Client: How does a nanobody grip helices that mix exposed hydrophobic side chains with many acids and a few arginines? That is the problem at this site on a toxin from Enterobacterales.

The target, possibly one domain of the toxin: MYKLSGKAVEDFRGIYDYTLGKFGEEQADRYTDSLGIFLDTLSQMPEIGQDYDAIPEVKKIAFRFHTVYYVIRVDDILIARILHQLMEPRRHW

The starting nanobody: QVQLQESGGGLVQPGGSLRLSCAASGLTDLILAMGWFRQAPGKEREFVAMIRLSTGSTDYADSVKGRFTISRDNGKNTVYLQMDSLKPEDTAVYYCAAGLNIRRLKRGVGSNISWGQGTQVTVSS

A model of the two together, with the target as the first chain:
Amino acid sequence: MYKLSGKAVEDFRGIYDYTLGKFGEEQADRYTDSLGIFLDTLSQMPEIGQDYDAIPEVKKIAFRFHTVYYVIRVDDILIARILHQLMEPRRHW
Amino acid sequence: QVQLQESGGGLVQPGGSLRLSCAASGLTDLILAMGWFRQAPGKEREFVAMIRLSTGSTDYADSVKGRFTISRDNGKNTVYLQMDSLKPEDTAVYYCAAGLNIRRLKRGVGSNISWGQGTQVTVSS
Repeated sequence: MYKLSGKAVEDFRGIYDYTLGKFGEEQADRYTDSLGIFLDTLSQMPEIGQDYDAIPEVKKIAFRFHTVYYVIRVDDILIARILHQLMEPRRHW
Repeated sequence: QVQLQESGGGLVQPGGSLRLSCAASGLTDLILAMGWFRQAPGKEREFVAMIRLSTGSTDYADSVKGRFTISRDNGKNTVYLQMDSLKPEDTAVYYCAAGLNIRRLKRGVGSNISWGQGTQVTVSS
């Protein structure tokens, strides 16, 4: 199971809105569907991400055009951010 | 944490109408779409209708197209299901649902869907 931080909720909404505006509703639905499936899968094997050196205990993993930053908790994972791969993560935390 | 409050269920004769309401509160930033599912006794929960809150775009199950209309209240996270030409087969508990992921919400799967407590709709002569 995964939970989204407040910032990750904003990130997810932004991904949907950007994709909707650029590529249309079908593509926005498809991309966010795939992202949701990916996050569920990640929650079942959370150790597959890399350590994110800039912030202790944070892991990162790529999904298509985005990088997912997350923390492993006792019963779930917390998705901290979902940032486009061309963005500097420290500026957006 | 999104809380969903349904209302409007009841008993109605075949051919009649009911209007269901669902008001969302709490962390409503967690919502890109809201919709309705239903579950009849002994059956799986099934999709009825959904509306995307950003665009107003709607989806319907084939069994309700032309009879049911989903709509939303501007400026509020409240959605309505107008149910016309009701049939005995529409008898079920109707659940409001809300979430960020459009397709996963439509399928009713995934860990990030908020569900209401349900409201009974009974269509009987």

Consultant: The structures are modeled, so every binding effect drawn from them is a prediction, not a measurement. Numbering is sequential along each chain, without an antibody scheme.

Client: Does R to L at position 52, with N to L at 101, cost us any binding?

Consultant: Yes, a large predicted loss. Originally, R52 in CDR2 forms salt bridges with target E25 and D29, and N101 in CDR3 hydrogen-bonds to the backbone of target T32. Leucine side chains can do neither, but the design cannot be reliably placed, and either mutation could be responsible.

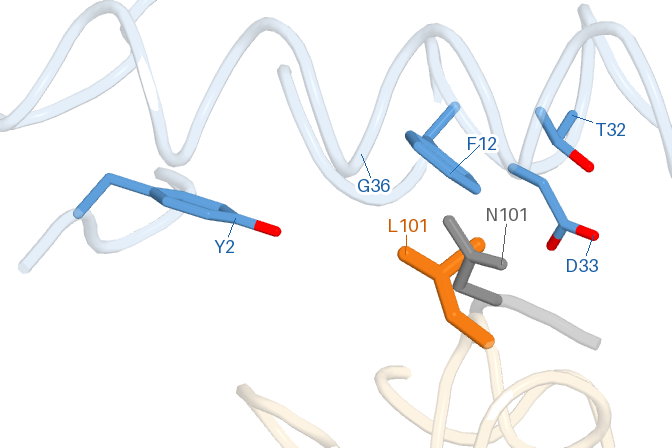
N to L at position 101, old side chain gray and new orange, with target Y2, F12, T32, D33 and G36 in blue. These views use one predicted model apiece and draw its polar contacts as dashes; the text counts only contacts that most of the models share.

Client: Sort D to S at binder position 29: stronger, weaker or no change?

Consultant: Predicted stronger, and it becomes the reference, the design we build on. Either CDR1 residue makes a backbone hydrogen bond to target R13, while binder T55 gains contact with target L20. Shedding a negative charge may suit this acidic site.

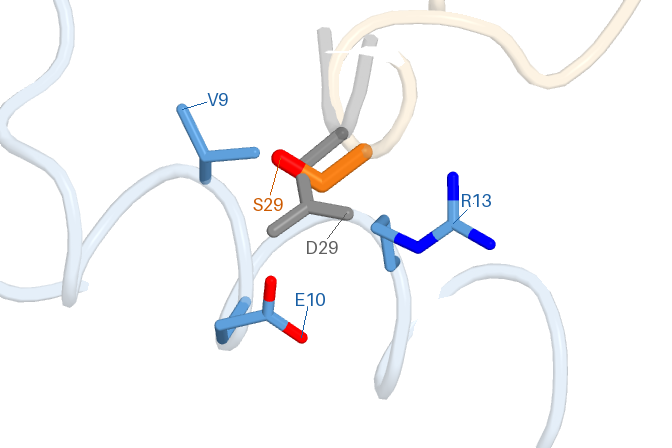
D to S at position 29, with target V9, E10 and R13.

Client: Any binding penalty from L to F at position 32?

Consultant: Yes, a predicted penalty. This CDR1 residue still lies against target R13 and Y16 and adds F12, but binder I31 and N101 lose hydrogen bonds to target R13 and T32. Despite new contacts elsewhere, the ring may unsettle the fit.

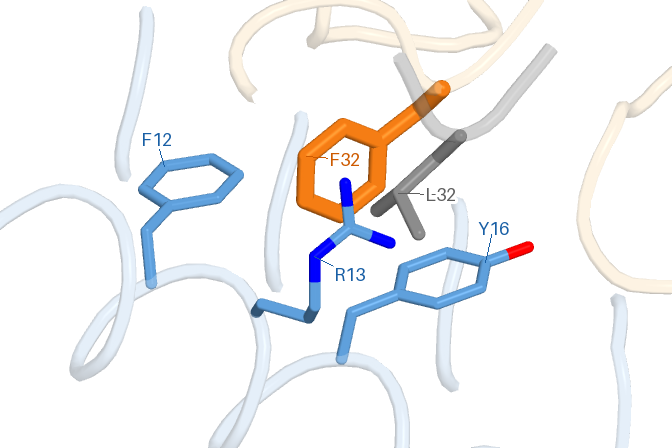
L to F at position 32, with target F12, R13 and Y16.

Client: Is it true that L to F at position 100, with I to L at 102, leaves binding unaffected?

Consultant: No, predicted binding drops sharply. In the reference CDR3, L100 rests on target F12 and R13, and I102 on target Y16 and D29. Shape may matter here, but there is no dependable model of the mutant complex to explain the loss.

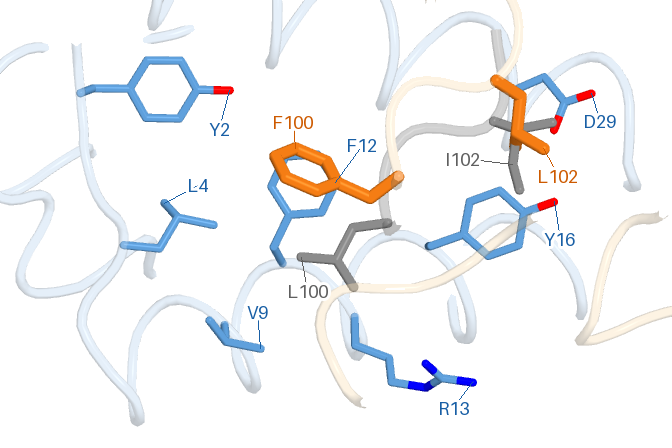
L to F at position 100 and I to L at 102, with target F12, R13, Y16 and D29.

Client: Does S to T at position 29, with S to R at 54, cost us anything?

Consultant: No, it gains predicted binding and becomes the reference. Binder T29 keeps the backbone bond. In CDR2, S54 only grazes target Y16 and L20, whereas R54 lies along Y16 and forms a salt bridge with target D17. That plausibly outweighs repulsion from target R13, though neither mutation is tested alone.

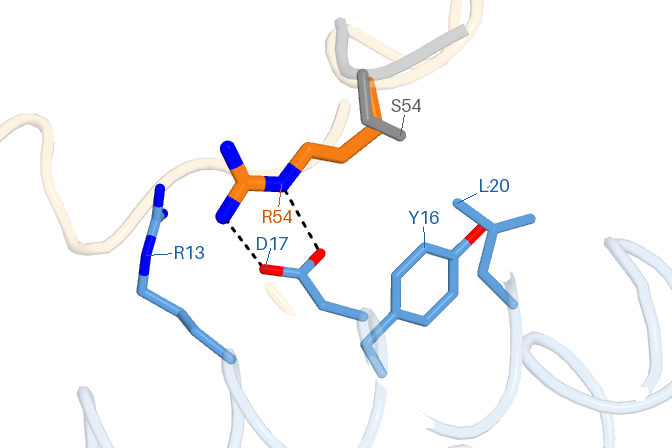
S to R at position 54, with target R13, Y16, D17 and L20.

Client: On this reference, is L to F at position 32 stronger, weaker or unchanged?

Consultant: Much weaker, as modeled. Again the ring reaches target F12, and again binder I31 loses its backbone bond to target R13, suggesting that the extra bulk displaces the loop.

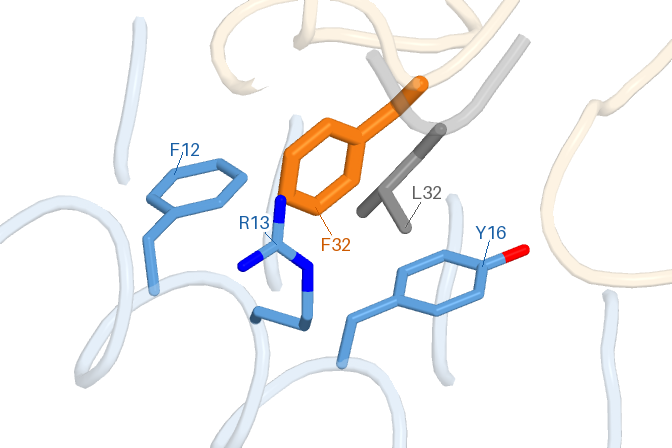
L to F at position 32, beside target F12, R13 and Y16.

Client: Any penalty from R to A at position 104?

Consultant: None; it's a predicted bonus, and our new reference. This CDR3 position gives up a salt bridge with target D40 and just brushes D33. However, binder S111 now hydrogen-bonds to D40, and binder N101 switches from target T32 to D33. A small residue may let the loop settle better.

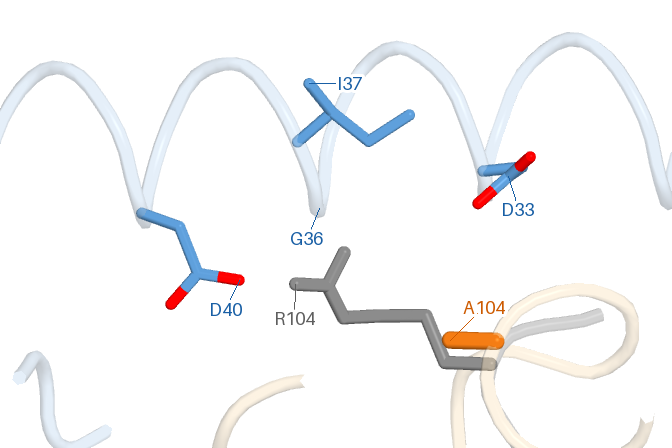
R to A at position 104, with target D33, G36, I37 and D40.

Client: Would A to L at position 104 leave binding unaffected?

Consultant: No, it is expected to drop. Leucine reaches target G36 and I37, but binder N101 returns from target D33 to T32, and binder R103 loses its salt bridge with target E26. The added packing seems a poor trade.

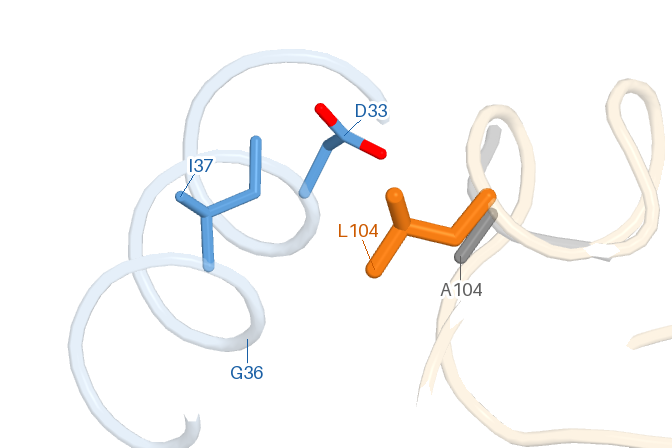
A to L at position 104, with target D33, G36 and I37.

Client: Does T to Q at position 29 cost us binding?

Consultant: No cost; predicted binding roughly holds, and the reference keeps threonine. Glutamine adds contact with target V9 and retains the bond to R13, which uses the binder's backbone and so probably tolerates different side chains.

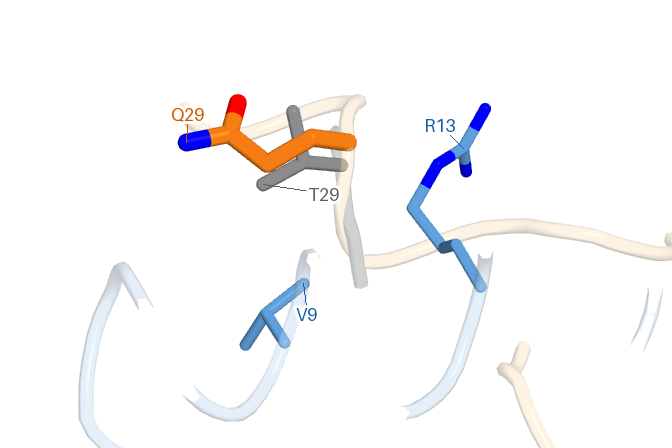
T to Q at position 29, with target V9 and R13.

Client: Sort R to Q at position 103, with A to P at 104: stronger, weaker or no change?

Consultant: Far weaker in the prediction. Binder Q103 makes a backbone bond to target D33, and P104 sits closer against it than alanine does. But two salt bridges vanish: binder R103 to target E26, and binder R107 to target D33. Lost charge or proline's rigidity could be responsible.

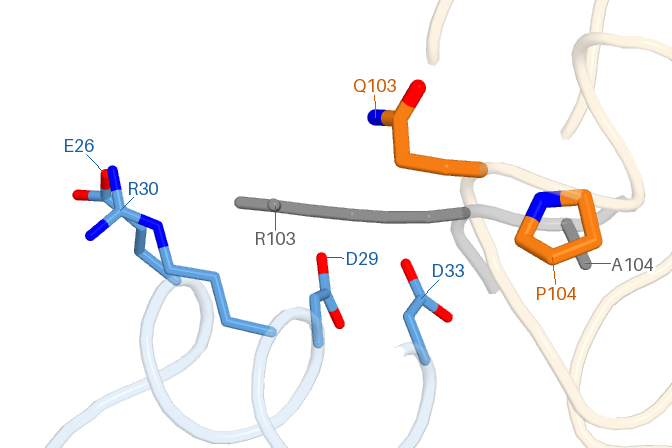
R to Q at position 103 and A to P at 104, with target E26, D29, R30 and D33.

Client: Any penalty from R to P at position 52, with N to I at 112?

Consultant: Yes, a heavy predicted one, with no trustworthy placement on the target. The mutations remove the arginine that pairs with target E25 and D29, and the CDR3 asparagine that bonds to the backbone of target Y2. Either loss could matter.

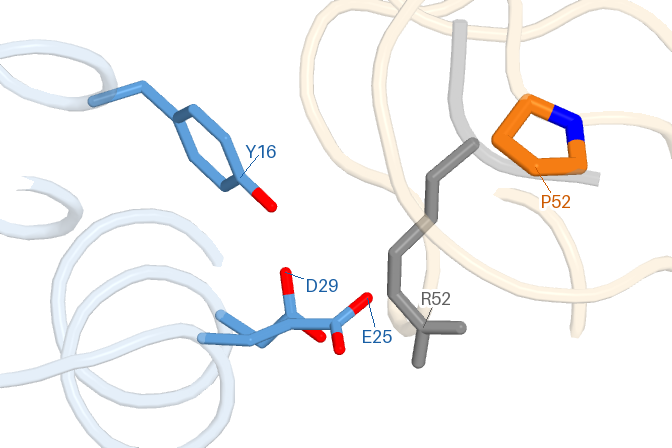
R to P at position 52, with target Y16, E25 and D29.

Client: Is binding unaffected by L to E at position 32, with R to D at 103?

Consultant: No, computed binding falls steeply. Binder E32 trades packing against target R13 and Y16 for a salt bridge with R13. Binder D103 loses the pairing with target E26 and puts negative charge beside target D29 and D33. Both repulsion and lost packing may contribute.

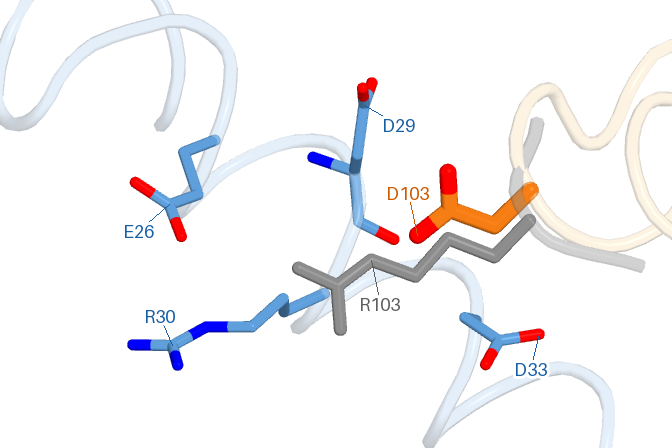
R to D at position 103, with target E26, D29, R30 and D33.

Client: Does L to W at position 32 cost us anything?

Consultant: Yes, predicted binding weakens. Tryptophan keeps target R13 and Y16 and adds D17, but binder I31 loses its backbone bond and binder R54 leaves target Y16. As with phenylalanine, crowding seems likely.

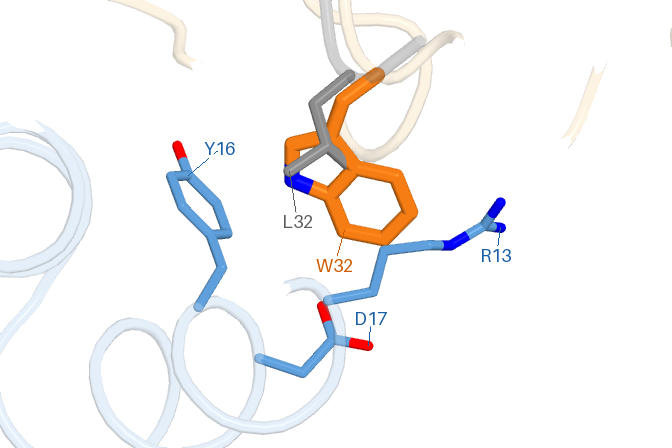
L to W at position 32, with target R13, Y16 and D17.

Client: Which bin for R to K at position 103: stronger, weaker or no change?

Consultant: No real predicted change, so arginine stays. Lysine preserves the salt bridge with target E26 and the packing along D29, R30 and D33, suggesting that either long, positive side chain serves.

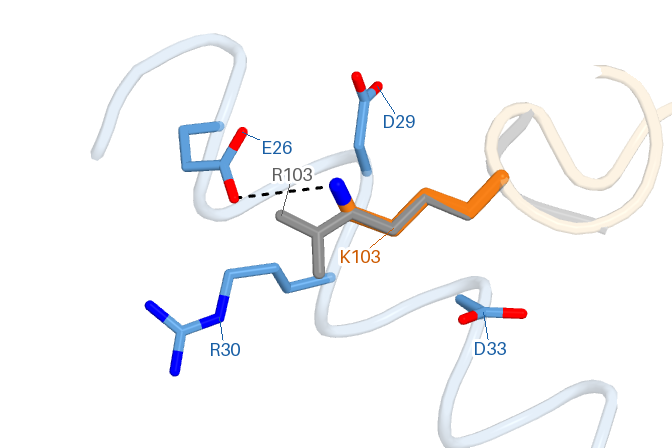
R to K at position 103, with target E26, D29, R30 and D33.

Client: Any penalty from S to R at position 57?

Consultant: Yes, a modeled penalty. A salt bridge replaces the hydrogen bond to target E25, but CDR2 neighbors R54 and T55 lose their packing on target Y16 and L20. Accommodating arginine may disturb the loop.

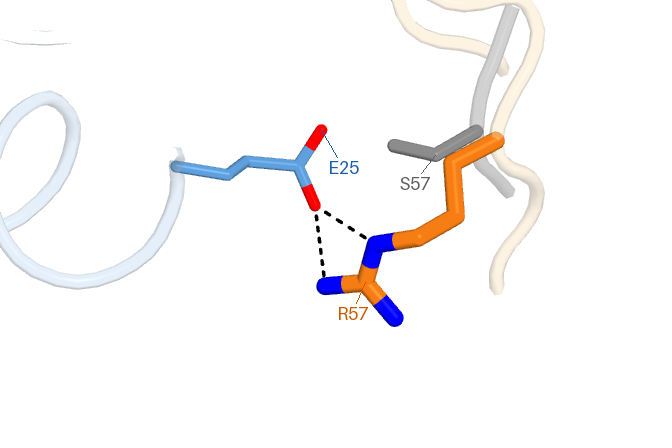
S to R at position 57, with target E25.

Client: Is it true that N to F at position 101 leaves binding unaffected?

Consultant: Yes, essentially unaffected in the prediction, so the reference stands. The ring exchanges a hydrogen bond to target D33 for packing on F12 and G36, while binder S111 loses its bond to target D40. Gains and losses may cancel.

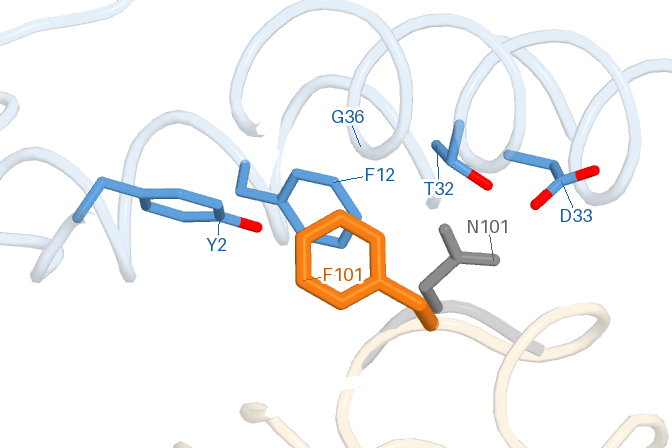
N to F at position 101, with target Y2, F12, T32, D33 and G36.

Client: Which design comes out best?

Consultant: The one with D to T at position 29, S to R at 54 and R to A at 104. It is predicted to bind far better than the start, with a confidently modeled interface.

Its sequence: QVQLQESGGGLVQPGGSLRLSCAASGLTTLILAMGWFRQAPGKEREFVAMIRLRTGSTDYADSVKGRFTISRDNGKNTVYLQMDSLKPEDTAVYYCAAGLNIRALKRGVGSNISWGQGTQVTVSS

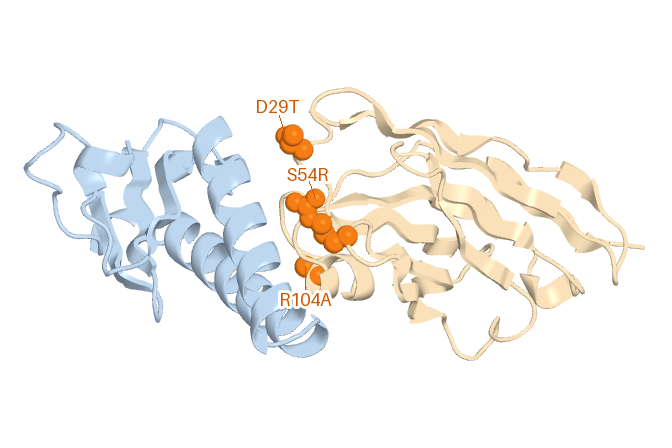
The final complex, target pale blue and binder pale orange, with side chains that differ from the start as orange spheres.

Client: So what does this target want from a binder?

Consultant: The predictions favor well-placed positive charges: binder R52 at target E25 and D29, R54 at target D17, arginine or lysine at 103 facing target E26, and R107 at target D33. They favor aliphatic residues, binder L32, L100 and I102, over target F12, R13 and Y16, with CDR1's backbone bonds to R13 intact. Support for binder positions 52, 54, 100 and 102 comes from paired mutations, and for 107 from contacts alone.

Elsewhere on the binder, they favor a neutral polar residue at 29, serine at 57 and alanine at 104, while 101 accepts asparagine or phenylalanine. They argue against aromatics at 32, arginine at 57, bulk at 104 and probably an acid at 103. An added contact tends to help little when neighboring residues lose theirs.